A tryptophan on one strand of the target offers its broad, flat ring to the two helices of a 69-residue minibinder. The target is a Myb/SANT-like domain-containing protein from Armillaria, or possibly one domain of it.

The target sequence: MYSLPFRLRCSLIRAPRGIWPRSTSHNPSLLKSTLIIQGPGISSRAGSPNWQTELMTKYPSLFTDSEMQRWGLECGRGWEGLIRQICDELKGKNVAFTQIKEKFGKLRIYVGKADHETRRYLEEMEEKSGKVCEKCGRTGDLAVSNGWLFATCEECAKEGGREFRWLEDVQKEQSLKETNEHRA

The starting binder: PLPPISELSEEEKAIIRFILRMMRRILKRLIERLFPIDGENPSPFISRIIRPLTPILYFVDDLEDEFYQ

Predicted complex (target, then binder):
Amino acid sequence: MYSLPFRLRCSLIRAPRGIWPRSTSHNPSLLKSTLIIQGPGISSRAGSPNWQTELMTKYPSLFTDSEMQRWGLECGRGWEGLIRQICDELKGKNVAFTQIKEKFGKLRIYVGKADHETRRYLEEMEEKSGKVCEKCGRTGDLAVSNGWLFATCEECAKEGGREFRWLEDVQKEQSLKETNEHRA
Amino acid sequence: PLPPISELSEEEKAIIRFILRMMRRILKRLIERLFPIDGENPSPFISRIIRPLTPILYFVDDLEDEFYQ
């Protein structure tokens, strides 16, 4: 038996996730050359997401893809630490990211060519991201609010005043319903 | 129905990837403005606007994923 009914996962998978870091922000060291082609409507106060610029500068071999550089990392800063751990593991393995984003409350990471071990490692880290608050990086879990799935700690989730449920609690209720219906 | 991805040229794939990423970003940004995680629950009117955006975002995101790997 799979851990979550498909209907429930499908209904919860579309959780919105935090503020996308805009990759169009200014980046003087990495994107200063011909790669900084367009930055429509960026105010001088907006600046680039410093943590992403620093990350791409520290691991240049992993961020050679022009689309990756243009769009940046499309996830919250709370996963910075996890992403750095991934970069440290992949450094020197002739791998380059093509997309990094949040999907269904977890990291989703695409690379160009990579061996099976690297792809397995990335899958494990994607699963681990569901236990890390996307906003602040503290220990957290997957939550659902109004059909949206997101990885959060209790403090960040309560800060907004929105009602939410932990995914684990929703799964427990679903499991109990299925058990009771089976008795009939 | 879309043609199989394997029948597309590399240039066609790149154009479609760019369009899908732009659509995904626009949808995510719109939802975040209407339904911020650190904001209060949306009104019933806003909820009706957000409701169809979720499956559209899901479809765009899944379709985008077909163009990576």
């Amino acid at each position: 038996m799979y851990s979550l009914p498909f209907r429930l996962r499908c209904s919860l998978i579309r959780a919105p996730r935090g503020i996308w870091p805009r990759s169009t922000s200014h980046n003087p060291s990495l994107l200063k050359s011909t790669l900084i082609i367009q930055g429509p409507g960026i105010s001088s106060r907006a600046g680039s997401p410093n943590w992403q610029t620093e990350l791409m500068t520290k691991y240049p071999s992993l961020f050679t893809d022009s689309e990756m550089q243009r769009w940046g990392l499309e996830c919250g800063r709370g996963w910075e630490g996890l992403i750095r751990q991934i970069c440290d593991e992949l450094k020197g393995k002739n791998v380059a990211f093509t997309q990094i984003k949040e999907k269904f409350g977890k990291l989703r990471i695409y690379v160009g060519k990579a061996d099976h071990e690297t792809r397995r490692y990335l899958e494990e880290m994607e699963e681990k991201s569901g236990k890390v608050c996307e906003k602040c990086g503290r220990t957290g879990d997957l939550a659902v609010s109004n059909g949206w799935l997101f990885a959060t700690c209790e403090e960040c989730a309560k800060e907004g005043g929105r009602e939410f449920r932990w995914l684990e609690d929703v799964q427990k209720e679903q499991s109990l319903k299925e058990t009771n219906e089976h008795r009939a | 129905p879309l043609p199989p991805i394997s029948e597309l040229s590399e240039e066609e794939k790149a154009i479609i990837r760019f369009i899908l990423r732009m659509m995904r970003r626009i949808l995510k940004r719109l939802i975040e403005r209407l339904f911020p995680i650190d904001g209060e629950n949306p009104s019933p009117f806003i909820s009706r606007i957000i409701r169809p955006l979720t499956p559209i975002l899901y479809f765009v995101d899944d379709l985008e994923d077909e163009f990576y790997q």

That tryptophan is the target's W148. The site also includes a second tryptophan, W71, the nearby acid E74, and a charged run of K101, E102 and K103. Every structure here, and the effect of every mutation, is computed rather than measured. Each round mutates the parent sequence, the best binder so far, and is judged against it.

What happens with M22->I + R25->F? Both first-helix residues rest on the target's W71, and R25 also hydrogen-bonds to its backbone and pairs with E74. Computed binding goes down. Both new side chains still touch W71, and F25 reaches the target's I42, but the binder shifts and R25's polar links are gone. Extra hydrophobic contact may be a poor trade for them.

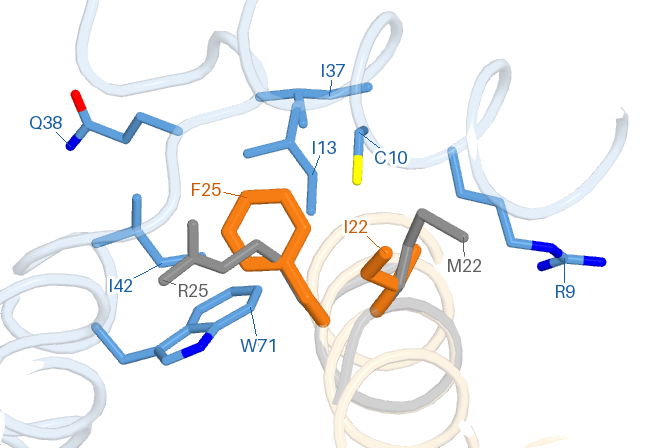
M22->I + R25->F near the target's W71 and I42, with old side chains in gray, new ones in orange and target residues in blue. Here and below, any dashes link polar atoms that lie close in one sampled model; a bond that most other predictions lack is treated as absent in the text.

How about K28->E + Q69->H? K28, on the first helix, forms a salt bridge with the target's E102, while Q69 at the tail only grazes Y110 and R119. The variant is a poorer predicted binder, with no dependable placement on the target. A plausible cause is that the charge reversal sets one acid against another.

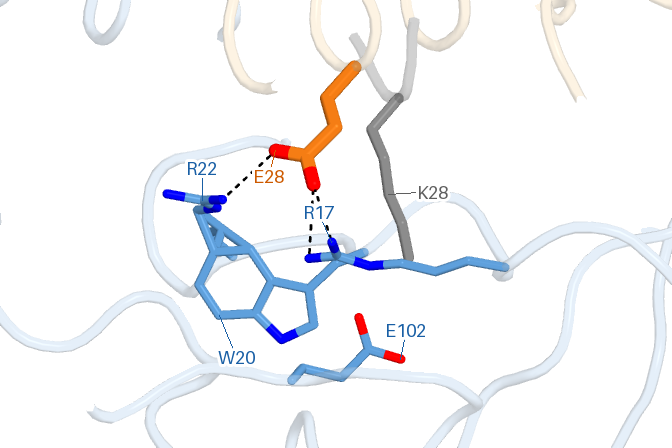
K28->E beside the target's E102.

What does I50->Y + P55->F do to the second helix? I50 just brushes the target's W148, and P55 has no regular partner. Predicted affinity is about unchanged. Y50 settles against the target's N146 and W148, but the binder's F35 loses those same residues, so one contact may simply replace another. F55 finds no partner either.

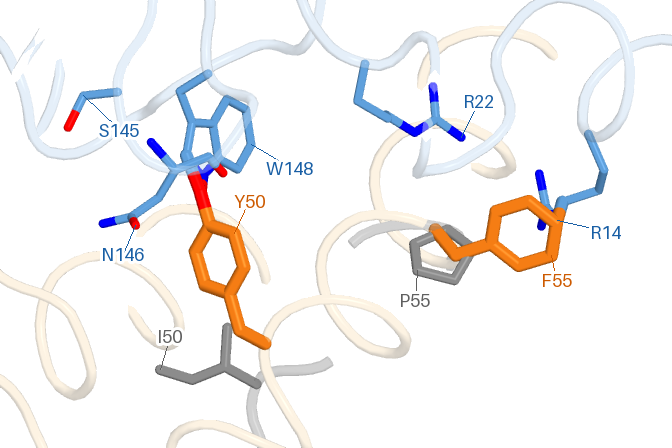
I50->Y + P55->F with the target's N146 and W148, the old binder overlaid on the new pose.

And K28->N + N41->Y? K28 holds the target's E102, and N41, in the loop between the helices, skims R162 and E163. Computed binding drops steeply, and no reliable complex forms in the model. Neutral asparagine cannot make lysine's salt bridge, though the bulky loop tyrosine could share the blame.

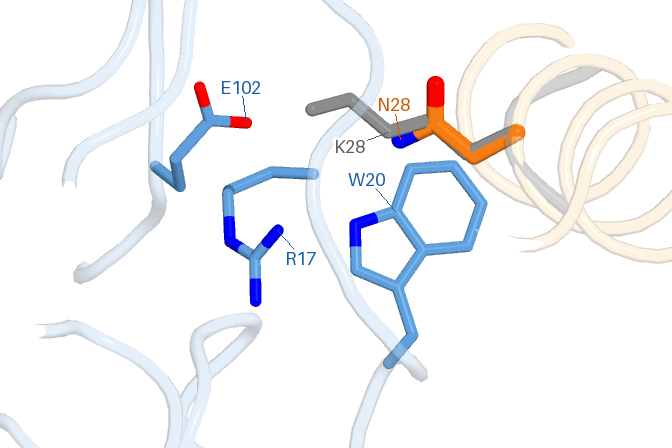
K28->N near the target's E102, the variant overlaid on the earlier pose.

Where does F18->Y + I31->F lead? On the first helix, F18 lies against the target's W71 and I31 against W148. This pair scores below the parent sequence. Both tryptophan contacts survive and Y18 adds a hydrogen bond to the target's R70, but the binder moves and its Y68 leaves the target's T98. The contacts offer no clear explanation.

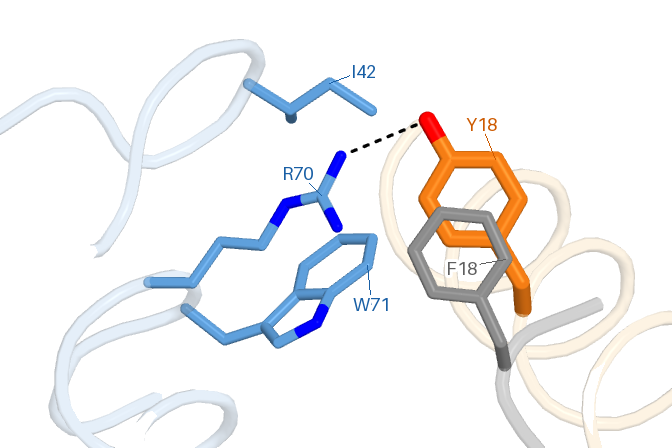
F18->Y with the target's R70 and W71.

What of D61->E + D65->T, on the second helix? Both aspartates pair with the target's K101. D61 also leans on K103, while D65 forms a salt bridge with it and hydrogen-bonds to Y110. Predicted affinity falls sharply, leaving the pose uncertain. Glutamate keeps its charge and threonine has none, which makes position 65 the likelier culprit.

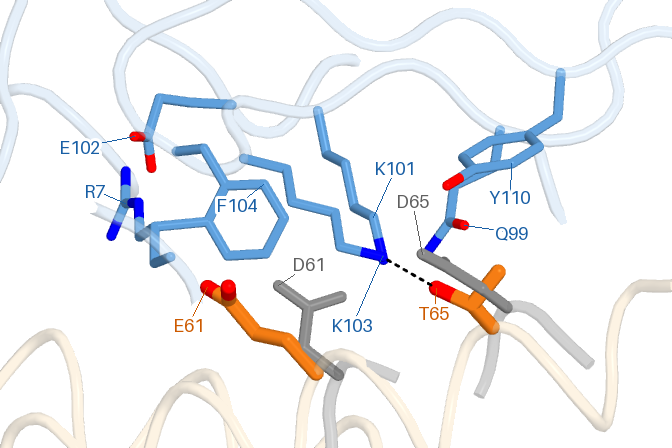
D61->E + D65->T facing the target's K101, K103 and Y110.

How does I31->L + D38->N fare? I31 sits on the target's W148, and D38, at the end of the first helix, pairs with K135. Computed binding holds about level. L31 keeps the tryptophan contact, while N38 only grazes the target's K135 and G160. That outlying salt bridge seems to contribute little.

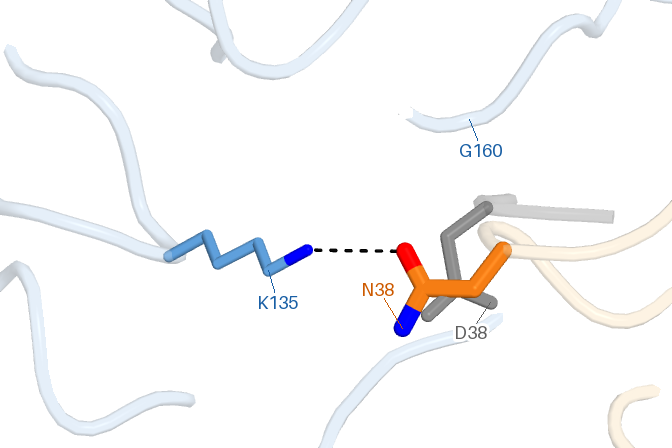
D38->N near the target's K135 and G160.

What follows from L57->D + Y58->L? These second-helix neighbors lie against the target's W148 and F104, respectively. The result is a far poorer predicted binder that the model cannot place with confidence. Pressing a carboxylate against a tryptophan face is probably costly, and so may be giving up the tyrosine ring.

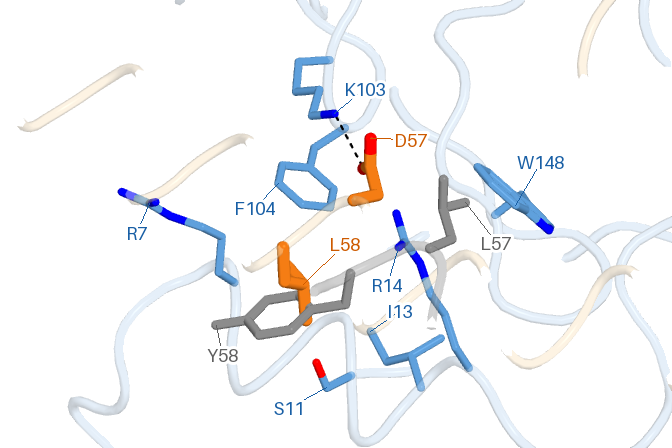
L57->D + Y58->L with the target's W148 and F104.

What would you expect of K28->N + D65->I? K28 pairs with the target's E102, and D65 engages K101, K103 and Y110. The variant scores far below the parent sequence, without a settled pose. Each helix loses a charge complementary to the same short stretch of target, and either loss might be enough.

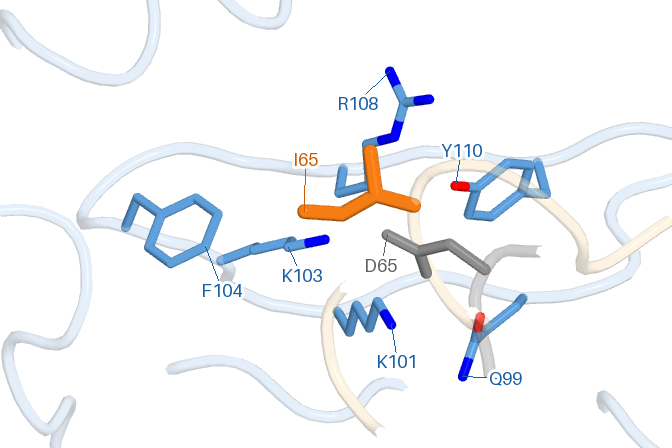
D65->I near the target's K101, K103 and Y110, the variant overlaid on the earlier pose.

And if the mutations are I31->V + E32->P? I31 touches the target's W148, whereas E32 makes no lasting contact. Computed binding goes down a long way, and the binder's position becomes unclear. Proline lacks the backbone hydrogen a helix needs, so it may distort the first helix just as the smaller valine offers W148 less surface.

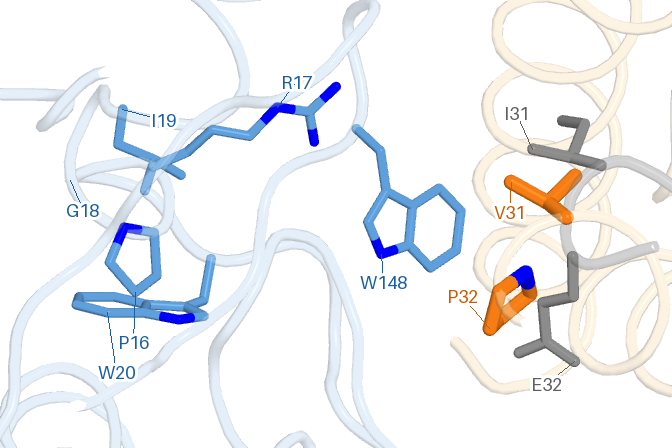
I31->V + E32->P near the target's W148.

What comes of K28->A + D61->G? K28 forms its salt bridge with the target's E102, and D61 pairs with K101 and touches K103. Predicted affinity falls heavily, again with no trustworthy pose. Both charges disappear, and glycine may also loosen the second helix. Every variant lacking K28 has lost ground, although each carries another mutation.

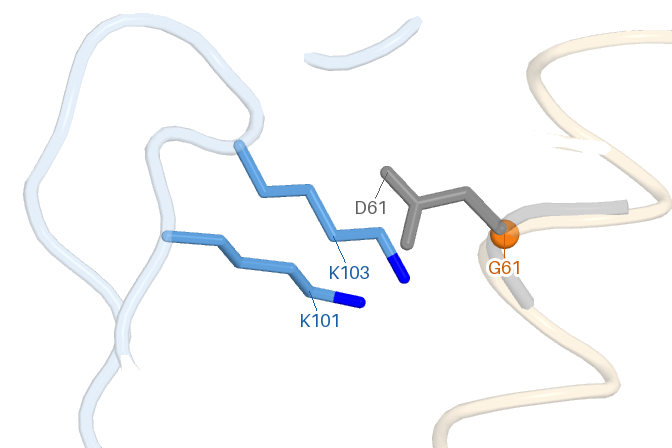
D61->G facing the target's K101 and K103.

How does P36->R + D61->E compare? P36, late in the first helix, only brushes the target's R162, and D61 meets K101 and K103. Computed binding goes up, and this becomes the parent sequence. R36 has no consistent partner. E61 stays on the target's K103 but gives up the K101 salt bridge and approaches the like-charged E102. In the shifted pose, the binder's T54 gains contact with the target's G147, while the binder's R17 loses E67.

These contacts hardly explain the gain, though removing proline may steady the helix. Since E61 is tolerated here, the earlier loss with D61->E + D65->T points more firmly to position 65.

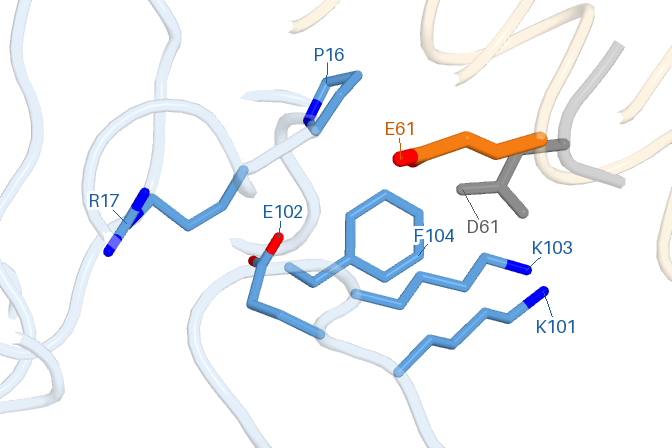
D61->E with the target's K101, E102 and K103.

What about F35->Q + T54->V? F35 now rests on the target's W148 and R162. T54, on the second helix, touches G147 and W148 and hydrogen-bonds to W148 and the N146 backbone. Predicted affinity rises, and both mutations are carried forward. Q35 hydrogen-bonds to the target's R162, and V54 keeps the packing on G147 and W148. The binder resettles, bringing its K28 onto W148 and its S47 and R51 to N146. A polar partner for arginine and a nonpolar one for tryptophan both make chemical sense, but their contributions cannot be separated.

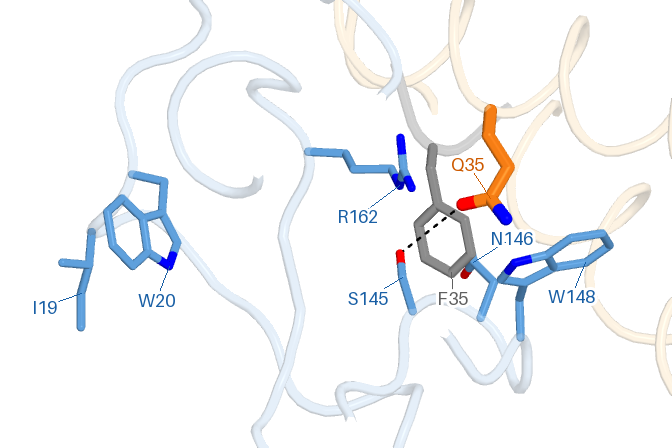
F35->Q with the target's N146, W148 and R162.

Where does I31->L + D62->N land? I31 is on the target's W148, and D62, on the second helix, forms a salt bridge with K103. It scores about even with the parent sequence, which stays. L31 again keeps its contact, and N62 hydrogen-bonds to the target's K103, apparently an adequate substitute for the charge pair.

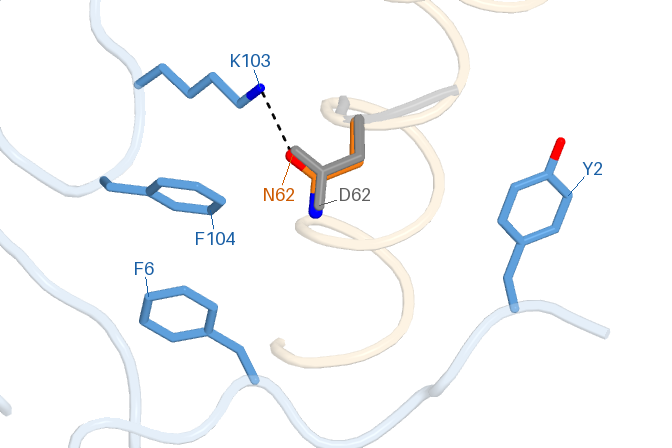
D62->N with the target's K103 and F104.

What does P42->G + D62->S bring? The loop residue P42 skims the target's R22, and D62 pairs with K103. This is a poorer predicted binder. G42 has no steady contact, S62 only grazes the target's F104, and the binder's D65 loses a salt bridge it has acquired with R108. Serine may be too short to reach K103, though a floppier loop could also matter.

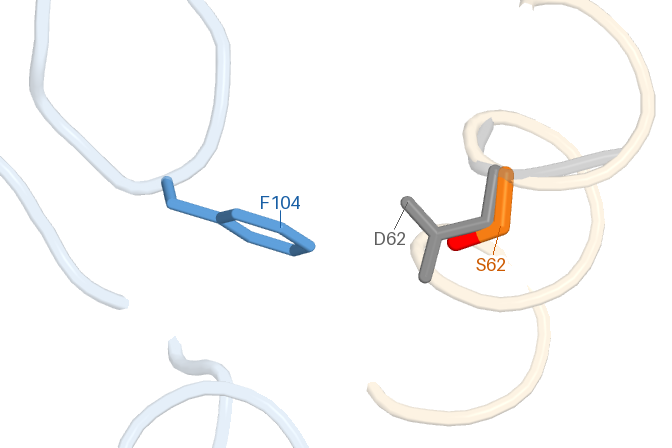
D62->S near the target's F104, the old binder overlaid on the new pose.

And Y58->S + D62->S? In the parent sequence, Y58 lies against the target's F6 and F104 and hydrogen-bonds to the backbone of G147 and L149, while D62 holds K103. Computed binding goes down sharply. S58 scarcely reaches F104, S62 has no regular partner, and D65 again loses the target's R108. The fall is larger than in the previous round, which shares D62->S, suggesting that the tyrosine's ring and reach matter a good deal.

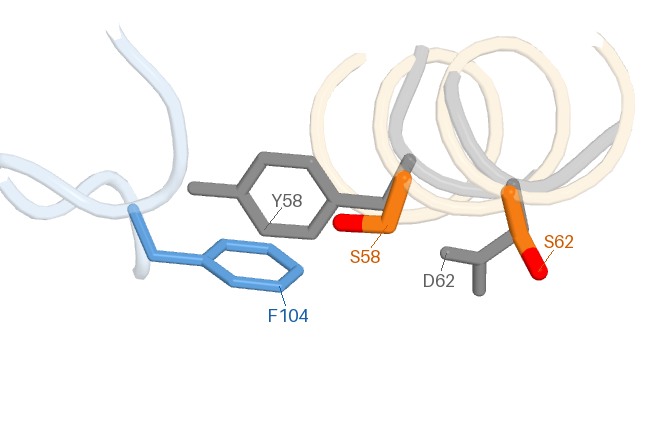
Y58->S + D62->S near the target's F104, the old binder overlaid on the new pose.

What is the effect of R21->V + D62->N? R21, on the first helix, touches the target's W71 and Q99 and pairs with E74, and D62 pairs with K103. Predicted affinity stays much the same, so neither mutation is kept. V21 retains only W71, N62 again hydrogen-bonds to K103, and the binder's F18 gains contact with the target's R70. R21's salt bridge looks dispensable, perhaps because the binder's R24 and R25 also serve E74.

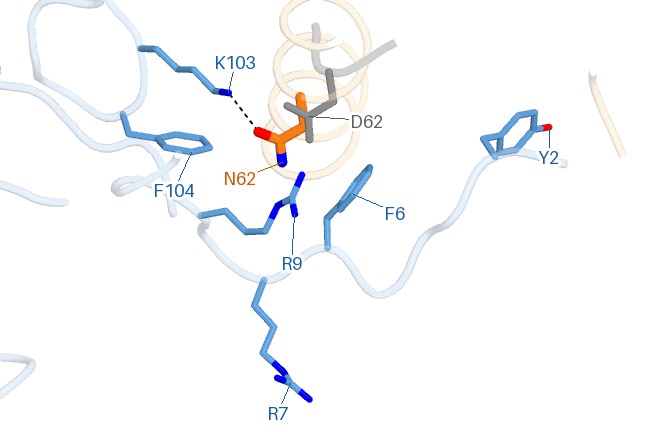
D62->N beside the target's K103 and F104.

How would R21->Q + D65->E do? R21 meets the target's W71, Q99 and E74, while D65 pairs with K101, K103 and R108 and hydrogen-bonds to Y110. The variant scores below the parent sequence. Q21 touches and hydrogen-bonds to W71, and E65 keeps K103, R108 and Y110 but loses K101. Because valine was tolerated at 21, the longer acid fitting less well at 65 is the likelier reason, though no variant isolates it.

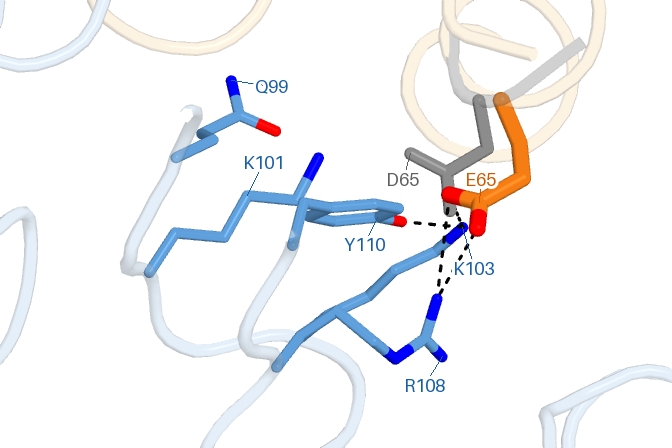
D65->E among the target's K101, K103, R108 and Y110.

The best design overall carries F35->Q + P36->R + T54->V + D61->E. It is a far better predicted binder than the start, and its modelled interface is confident.

Its sequence: PLPPISELSEEEKAIIRFILRMMRRILKRLIERLQRIDGENPSPFISRIIRPLVPILYFVEDLEDEFYQ

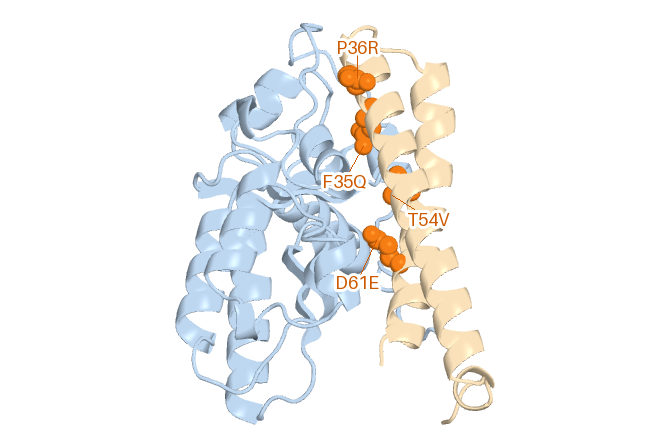
The final complex, with the target in pale blue, the binder in pale orange and side chains that differ from the start as orange spheres.

What, then, does this target want? As far as paired mutations can tell, the predictions favor matching its charged run, with lysine at binder position 28 for the target's E102 and aspartate at 65 for K101, K103 and R108. Position 62 accepts aspartate or asparagine to reach K103, and 61 accepts either acid.

They also favor covering the target's W148 with aliphatic side chains: isoleucine or leucine at 31, valine at 54 and leucine at 57. Around that patch, the best design has tyrosine at 58 against the target's F104 and glutamine at 35 for R162. At the target's W71 and E74, the preferred arrangement keeps the binder's F18, M22 and R25, with more freedom at 21.

The predictions argue against removing the charge at 28 or 65, shrinking 58 or 62, placing an acid against W148, and introducing proline or glycine within a helix.